# Designing a small binder for maleate cis-trans isomerase

The target is a maleate cis-trans isomerase from the TACK group of archaea, possibly a single domain of the enzyme. Its binding site combines a β-strand with neighboring helices and loops rich in hydrophobic side chains. All structures and binding effects described here are computed and await experimental confirmation.

Target sequence: MEIERKIGEKTGIPAVATAGAVVKALKRLQVNKVCVATPYTEEINELERRFLEENGIKVLRIKGLDIVNNFKVGVNDPKTVYDLVKEVYTPETQGIFISCTNLRTVEVIDRLESELGVSVVSSNTATFWYMMRRIGIMRRLKGYGSLLRNY

Starting binder, 85 residues: FFNIVIAVRAKEGADVDVEVEVDGRRIRVPFRVNDVIDDDTEDGRIESVPRKAKILDDDPDDTVDVRLFAIRLGGTIVVFIDIPV

Co-folded model of the target and the binder:
Amino acid sequence: MEIERKIGEKTGIPAVATAGAVVKALKRLQVNKVCVATPYTEEINELERRFLEENGIKVLRIKGLDIVNNFKVGVNDPKTVYDLVKEVYTPETQGIFISCTNLRTVEVIDRLESELGVSVVSSNTATFWYMMRRIGIMRRLKGYGSLLRNY
Amino acid sequence: FFNIVIAVRAKEGADVDVEVEVDGRRIRVPFRVNDVIDDDTEDGRIESVPRKAKILDDDPDDTVDVRLFAIRLGGTIVVFIDIPV
Repeated sequence: MEIERKIGEKTGIPAVATAGAVVKALKRLQVNKVCVATPYTEEINELERRFLEENGIKVLRIKGLDIVNNFKVGVNDPKTVYDLVKEVYTPETQGIFISCTNLRTVEVIDRLESELGVSVVSSNTATFWYMMRRIGIMRRLKGYGSLLRNY
Repeated sequence: FFNIVIAVRAKEGADVDVEVEVDGRRIRVPFRVNDVIDDDTEDGRIESVPRKAKILDDDPDDTVDVRLFAIRLGGTIVVFIDIPV
């Protein structure tokens, strides 16, 4: 019964873990050393660091918004995201990862890539990219960073 | 970050009510397709929108926040549901 339900729910479009999609995206961009911006506390950030490093991606710096009363609010302002990325950036990085699907990142990704000279991905762009490529959609999209534009 | 994303095919204008099992939880996600797609572009919506999904257990108020985004494929819309684990 449960096996048949699981089979019936598979419609030819697989389920994807967000963290896995991020790893795939960073590797596709040849980013092995990354700086990470998050809305999270240090405890959660260390879980992310560990996951990324276990998957062969060195985390040079990771910084979160770590403001309990502003945890959900701070991620709605594109300027806050922009400033956090600028703060976490180091010249040794090969790319930037903005970790949170509810961060308003789309508005600043191309600008940050232009200013910093490295690829910038978010949880949203990585997941969207990976899901599209897995279902055979090769369409390139402008306005969402180099991952979706070029790969 | 530690989420699962699933995909659902739907028609433009549809009211959809998806039931899936993720991480041992049965989750029901109702949404209107037109609230997820970007009606100004042919590409769809990459920036996600929030929705509350019901967890089907003994607690009638048990919910989880999910996020939805979508892409158009000709006459079909693929909606991605981002579910925290």

At the outset, binder strand 1 pairs with the target backbone at Val16 and Thr18, while binder strands 5 and 6 cover target Phe128 and Met131. Each round makes one or more substitutions in the template, the best binder so far.

## Strand 3 and the hydrophobic contacts

Round 1 tests P30K in binder strand 3, where Pro30 has no persistent contact with the target. Per the model, P30K probably leaves affinity about the same, and the template is retained. Lys30 is equally uninvolved, which may explain the tolerance, although binder Asn3 gains a hydrogen bond to target Thr18 and binder Ile46 loses touch with target Thr125.

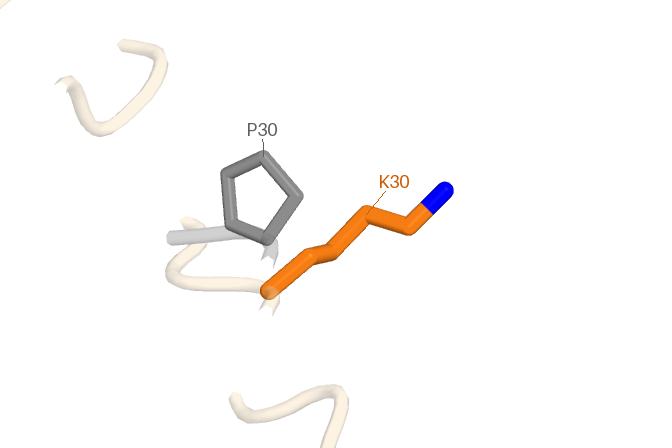
P30K, with no target residue near enough to draw; close-ups show the old side chain in gray, the new one in orange and target residues in blue. Each close-up shows one of several predicted models, with close polar atoms joined by dashes; some don't hold up in repeat predictions, and the text doesn't count them.

Round 2 combines I46N, R72F and L73N. The binder's loop residue Ile46 rests against target Thr125, Phe128 and Tyr144. In strand 5, Arg72 forms a backbone hydrogen bond with target Arg139, and Leu73 contacts target Ile137. Benchmarked against the template, the variant ranks lower for predicted binding and is dropped. It cannot be placed reliably on the target. Polar amides may suit these hydrophobic contacts poorly, but no substitution is tested alone.

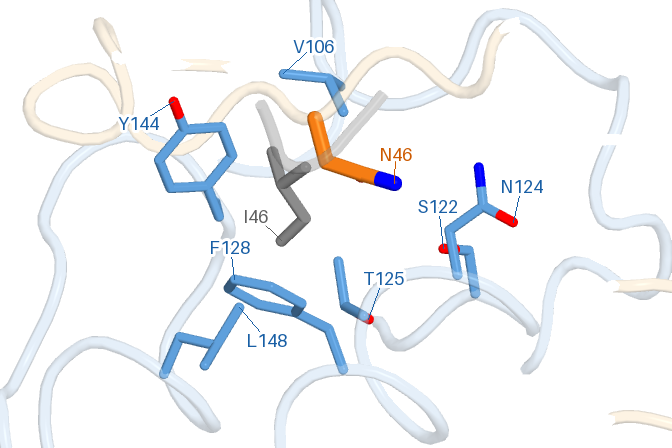
I46N overlaid on the earlier pose, near target Thr125, Phe128 and Tyr144.

Round 3 introduces F2L, V20L, E21H and L73F. Binder Phe2 lies against target Ala19, Leu47 and Phe51, and Leu73 against target Ile137; Val20 and Glu21, in strand 2, make no lasting contact. With these substitutions, predicted affinity falls, and the template stays. The binding mode is uncertain. Positions 2 and 73 remain hydrophobic, so altered shape is one possible cause.

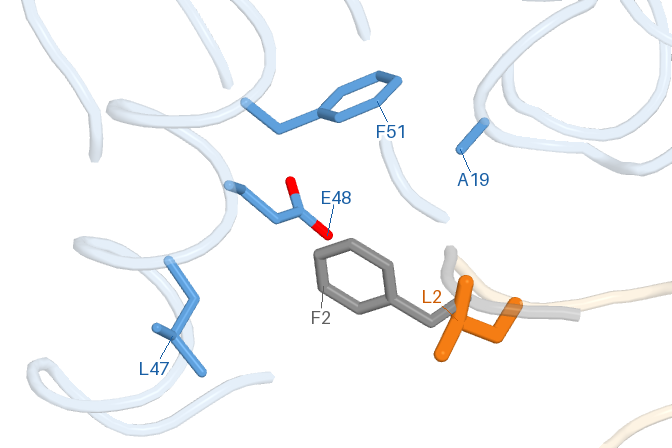
F2L beside target Ala19, Leu47, Glu48 and Phe51.

Round 4 makes I6G, I46T, F69L and F80Y. Binder Ile6 touches target Ala15, while Ile46, Phe69 and Phe80 all meet target Phe128, with the two phenylalanines also reaching Thr127 and Met131, respectively. In simulations of the complex, the variant is predicted to bind less favorably than the template and is discarded. No dependable pose emerges. Each substitution removes nonpolar bulk or adds a hydroxyl, which could collectively weaken the hydrophobic face.

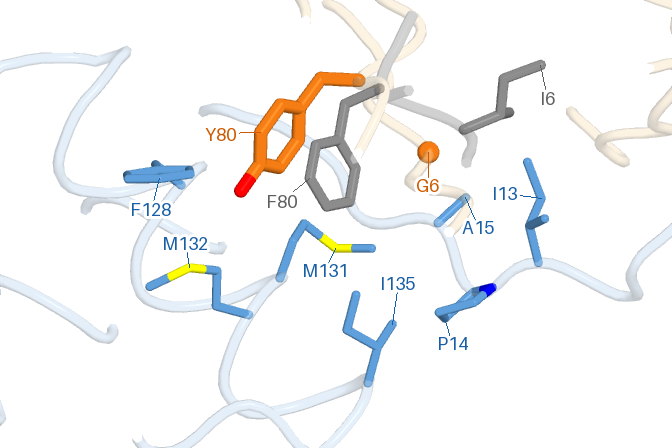
F80Y and I6G, with target Ile13, Ala15, Phe128 and Met131.

## The periphery and the loop before strand 4

Round 5 brings together E19P in strand 2, V36I in a loop and V85Q at the C-terminus. None of the original residues engages the target consistently. It would seem that the trio leaves predicted affinity much higher, and the variant becomes the template.

The new side chains also stay out of the interface. Elsewhere, hydrogen bonds form from binder Asn3 to target Thr18, binder Arg9 to the backbone of target Ile135, and the backbone of binder Ile46 to target Tyr144. Binder Phe2 loses contact with target Ala19 and Phe51, and binder Asp43 with target Leu141. An indirect adjustment of the fold is plausible, though no single substitution can be credited.

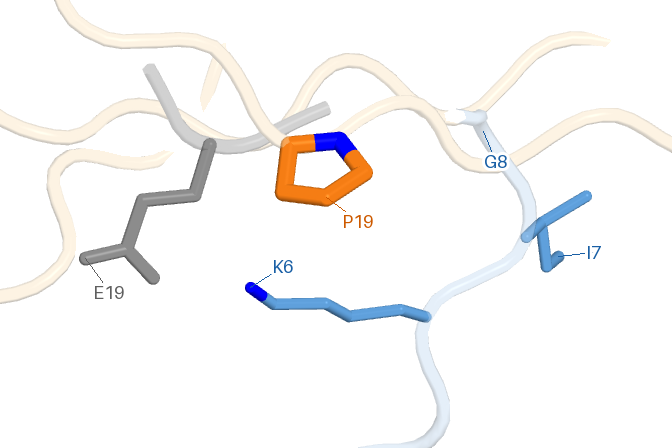
E19P, with target Lys6, Ile7 and Gly8.

Round 6 tests R26D, R45F and L56R. Binder Arg45, in a loop, only grazes target Tyr144, while Arg26 and Leu56 have no regular partner on the target. On this prediction, the substitutions would make binding much weaker, so none is kept. Phe45 settles against target Phe128 and Tyr144, and binder Asn3 adds a hydrogen bond to target Thr18. However, binder Ile46 loses target Leu103 and Phe128 along with its hydrogen bond to Tyr144. The new ring may displace its neighbor from a better arrangement.

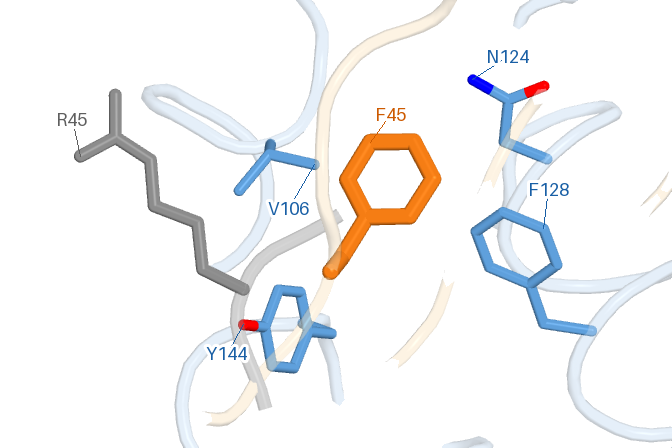
R45F near target Phe128 and Tyr144, with the old binder overlaid on the new pose.

Round 7 makes one substitution, S48T, where the strand 4 serine sits against target Leu103. Per the model, S48T probably lowers affinity sharply, and serine is retained. The variant has no well-defined placement. Threonine keeps the hydroxyl and adds only a methyl group, suggesting little room for a β-branched side chain here.

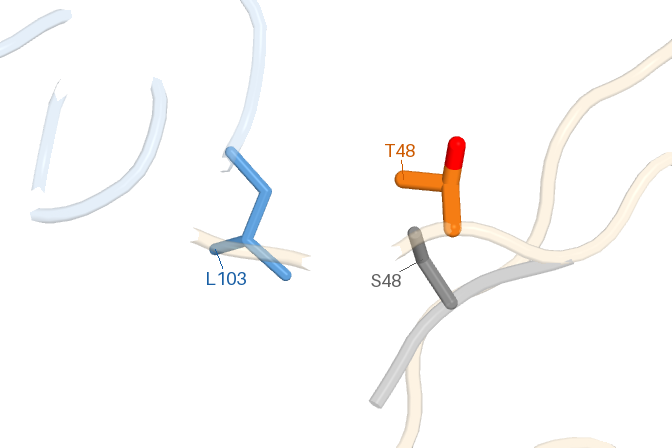
S48T overlaid on the earlier pose, beside target Leu103.

Round 8 combines N3L, A7V, G44M and I46D. Binder Asn3 and Ala7 pair with the target backbone at Thr18 and Pro14, and Ala7 also touches target Met131. Gly44 skims target Arg139, Leu141 and Tyr144, while Ile46 contacts target Leu103, Phe128 and Tyr144. Against the template, the variant ranks far lower for predicted binding and is set aside. Its pose is unresolved. Burying a carboxylate at position 46 could be costly, as could crowding at position 7.

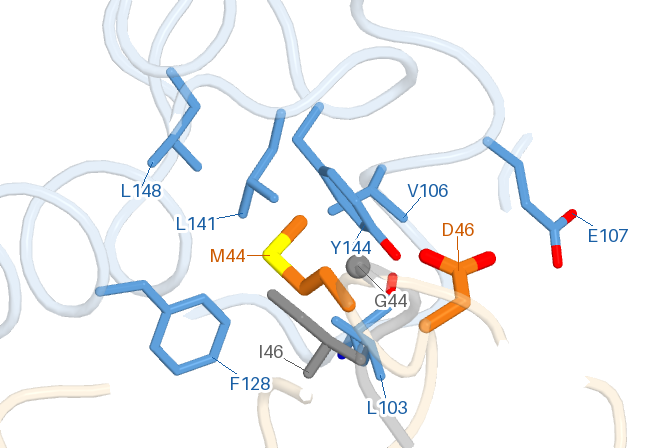
I46D and G44M overlaid on the earlier pose, with target Leu103, Phe128, Leu141 and Tyr144.

Round 9 tests V64I in strand 5, where the valine has no sustained target contact. With V64I, the binder's predicted affinity rises, and this variant becomes the template. Ile64 makes no such contact either, and the interface is otherwise unchanged. The contacts do not explain the gain; the extra carbon might improve packing within the binder.

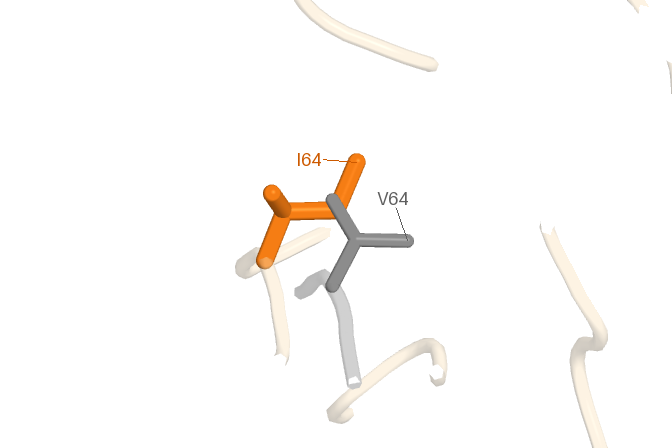
V64I, with no target residue close enough to appear.

## Strand 1 and the sheet facing target Phe128

Round 10 introduces V5I, I6T, E21D and L73R. Binder Val5 pairs with the backbone of target Val16 and touches Thr127, Ile6 meets target Ala15, and Leu73 lies on target Ile137 and Arg139. Glu21 is outside the interface. In simulations, the variant is predicted to bind far less favorably than the template and is rejected. With no trustworthy pose, causes are conjectural: Arg73 could repel target Arg139, or the strand 1 substitutions could disturb the pairing.

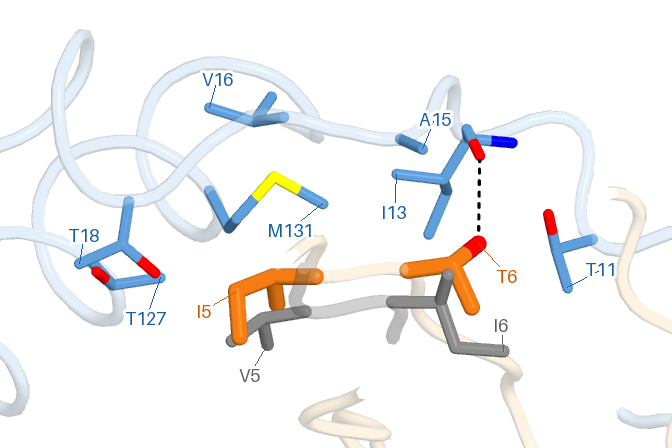
V5I and I6T, with target Ile13, Ala15, Val16 and Thr127.

Round 11 makes I4F, A7W and R26L. Binder Ile4 rests on target Ala17 and binder Ala7 on target Met131, whereas Arg26 has no steady partner. It would seem that these substitutions leave predicted affinity much lower, and the template stands. The model cannot settle on a binding mode. Large rings may not fit along the paired strand, consistent with round 8, which also enlarges Ala7.

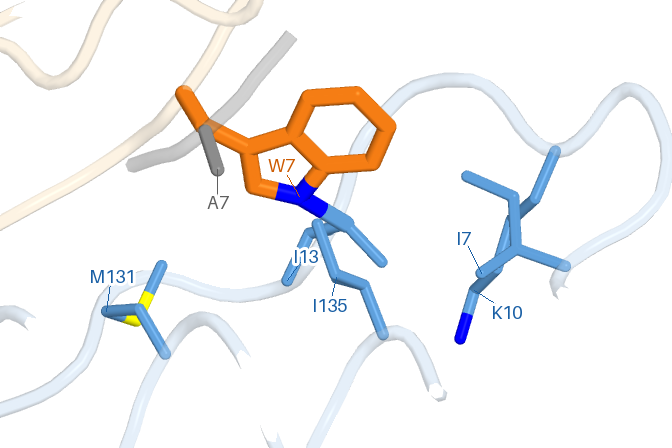
A7W near target Ile13, Met131 and Ile135.

Round 12 tests I46V, E47S and F80L. Binder Ile46 contacts target Leu103, Phe128 and Tyr144, Glu47 brushes target Leu103, and Phe80 spans target Phe128, Met131 and Met132. On this prediction, the set would make binding weaker, and it is not adopted. Val46 and Ser47 preserve their predecessors' contacts, but Leu80 no longer reaches Met132. Binder Val78 picks up that methionine, and binder Ile71 meets target Phe128. The smaller side chains may still fill the interface less completely.

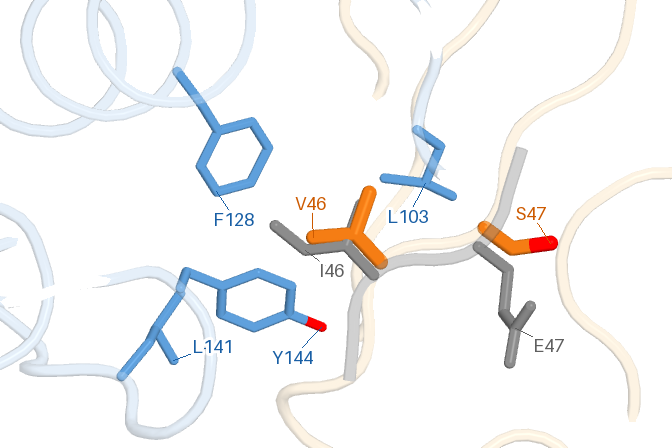
I46V and E47S, with target Leu103, Phe128, Leu141 and Tyr144.

Round 13 combines I6V, R9A and F69I. Binder Ile6 touches target Ala15, Arg9 hydrogen-bonds to the backbone of target Ile135, and Phe69 covers target Leu103, Asn124 and Phe128. Per the model, the combination probably reduces affinity greatly, so the template is unchanged. Val6 switches to target Ile13, and Ala9 touches target Glu4 but lacks the hydrogen bond. Ile69 keeps only Phe128, which binder Ile71 now also contacts. The lost bond and reduced coverage may both contribute.

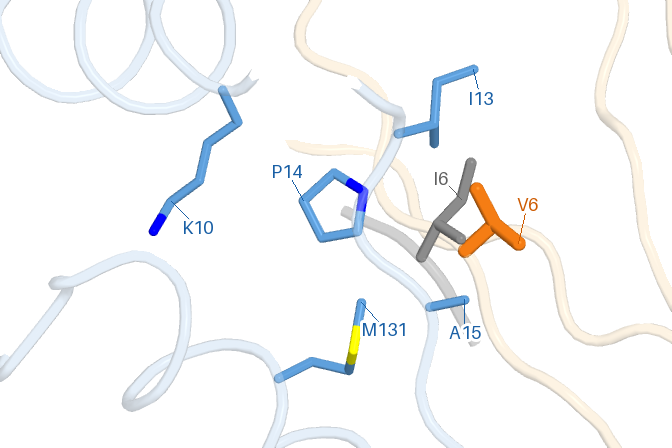
I6V among target Ile13, Pro14 and Ala15.

## The rim and terminal loop

Round 14 tests D82S in strand 6, where the aspartate only lightly touches target Thr101. Benchmarked against the template, D82S ranks far lower for predicted binding and is not kept. Ser82 remains marginally in contact, but the binder shifts. Its Ile46 loses the hydrogen bond to target Tyr144 and its Leu73 leaves target Arg139, while its Ile71 gains target Phe128 and Met132. The cost appears to come from this repositioning, which the local contact does not explain.

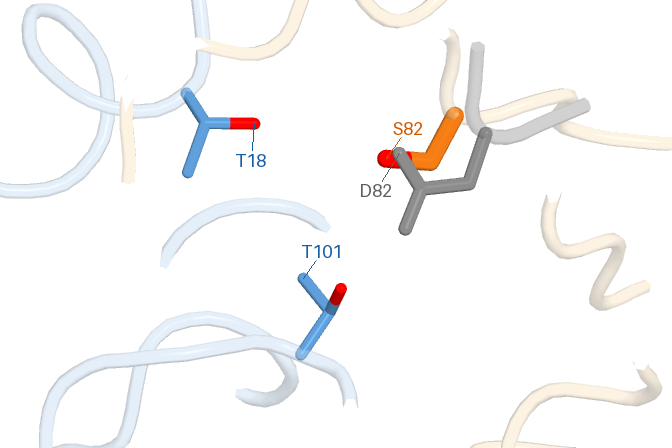
D82S with target Thr18 and Thr101.

Round 15 makes D82S together with P30K, R51G and D62A. Binder Asp82 grazes target Thr101, and Pro30, Arg51 and Asp62 make no persistent contact. With all four substitutions, predicted affinity rises, and the variant becomes the template. None of the new residues holds a target contact, and binder Phe69 loses target Leu103, so the contacts offer no explanation. Given round 14, the effect of D82S evidently depends on the surrounding sequence.

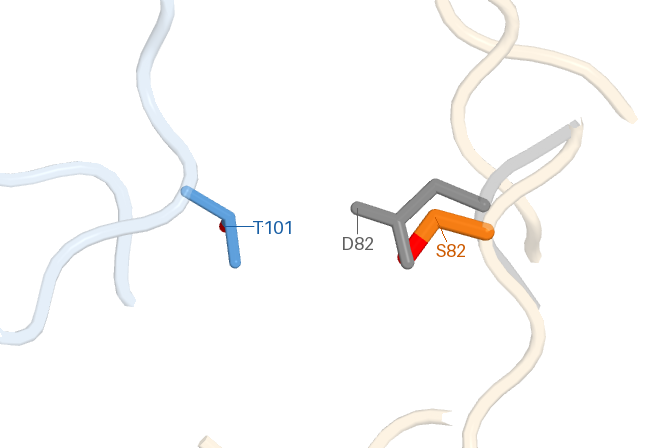
D82S beside target Thr101.

Round 16 tests D65Q in strand 5, where the aspartate does not regularly meet the target. In simulations, the variant is predicted to bind about as favorably as the template, which is retained. Gln65 also stays clear, and binder Phe2 loses contact with target Ile44. The charge at position 65 seems to matter little.

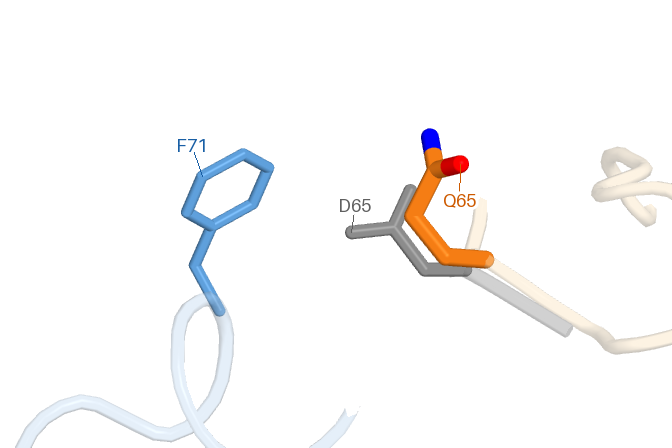
D65Q near target Phe71.

Round 17 introduces K11F, G44E, D65L and L73M. Binder Lys11 forms a salt bridge with target Glu4, Gly44 skims target Arg139, Leu141 and Tyr144, and Leu73 contacts target Ile137 and Arg139. Asp65 has no stable contact. It would seem that the set leaves predicted affinity lower, and it is discarded.

Phe11 trades the salt bridge for contact with target Gly8. Glu44 touches target Leu141 and pairs with target Arg139, but binder Asp43 loses its own bridge to that arginine. Met73 adds target Met132, Leu65 remains free, and binder Phe2 moves from target Ile44 to Leu47. The new salt bridge thus appears merely to replace another, leaving the loss at Lys11 uncompensated.

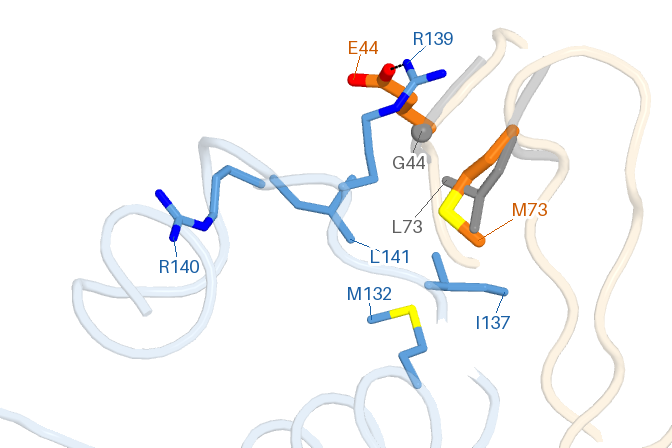
L73M and G44E, with target Met132, Ile137, Arg139 and Leu141.

Round 18 makes F1N, D17G and I46L. Binder Phe1 nestles among target Ala19, Val22, Glu48, Phe51 and Phe97, with backbone hydrogen bonds to Ala19 and Tyr40. Asp17 brushes target Arg5, and Ile46 contacts target Leu103, Phe128 and Tyr144. On this prediction, the substitutions would make binding weaker, so the template is kept.

Asn1 makes only glancing contacts and loses those hydrogen bonds, Gly17 has no partner, and Leu46 preserves the isoleucine's interactions. Binder Phe2 exchanges target Ile44 for Ala19, binder Gly44 hydrogen-bonds to target Tyr144, and binder Phe69 regains target Leu103. Vacating the Phe1 pocket is the likeliest cost, though it is not isolated.

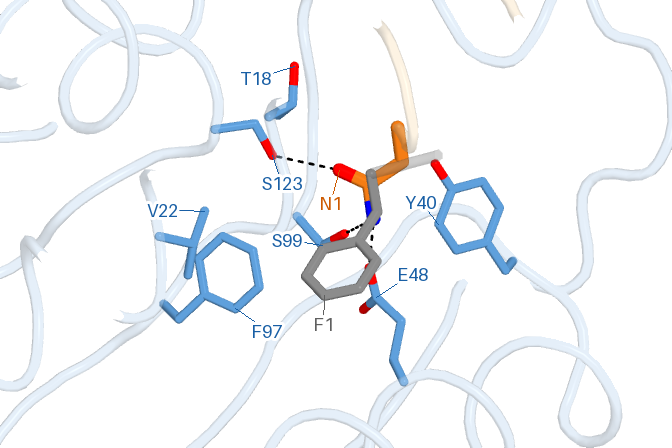
F1N with target Val22, Tyr40, Glu48 and Phe97.

## What the target asks of a binder

The best design comes from round 15 and carries E19P, P30K, V36I, R51G, D62A, V64I, D82S and V85Q. Its modelled interface is well defined, and its predicted binding is far better than that of the starting binder.

Final binder: FFNIVIAVRAKEGADVDVPVEVDGRRIRVKFRVNDIIDDDTEDGRIESVPGKAKILDDDPDATIDVRLFAIRLGGTIVVFISIPQ

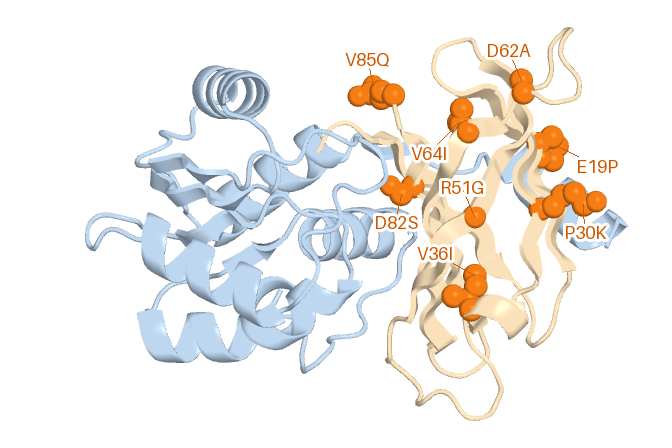
The final complex, with the target in pale blue, the binder in pale orange and side chains that differ from the start as orange spheres.

None of the retained substitutions makes a persistent target contact, so the predictions favor preserving the binding face while varying positions around it. Most preferences below are inferred from combined substitutions.

On the binder, the predictions favor an aromatic Phe1 in the pocket by target Val22, Phe51 and Phe97, followed by a strand that pairs with target Val16 and Thr18, with aliphatic residues at positions 4 to 6 and a small Ala7. They favor hydrophobic Ile46, Phe69 and Phe80 around target Phe128, Leu73 against target Ile137, and a compact Ser48 beside target Leu103. At the rim, binder Arg9 bonds to the backbone of target Ile135, while binder Lys11 and Asp43 complement target Glu4 and Arg139.

The predictions disfavor polar replacements at binder positions 1, 46 and 73, smaller side chains at 69 and 80, added bulk at 7 and 48, and new contacts that displace established ones. They also favor judging each substitution in its full sequence context, as D82S illustrates.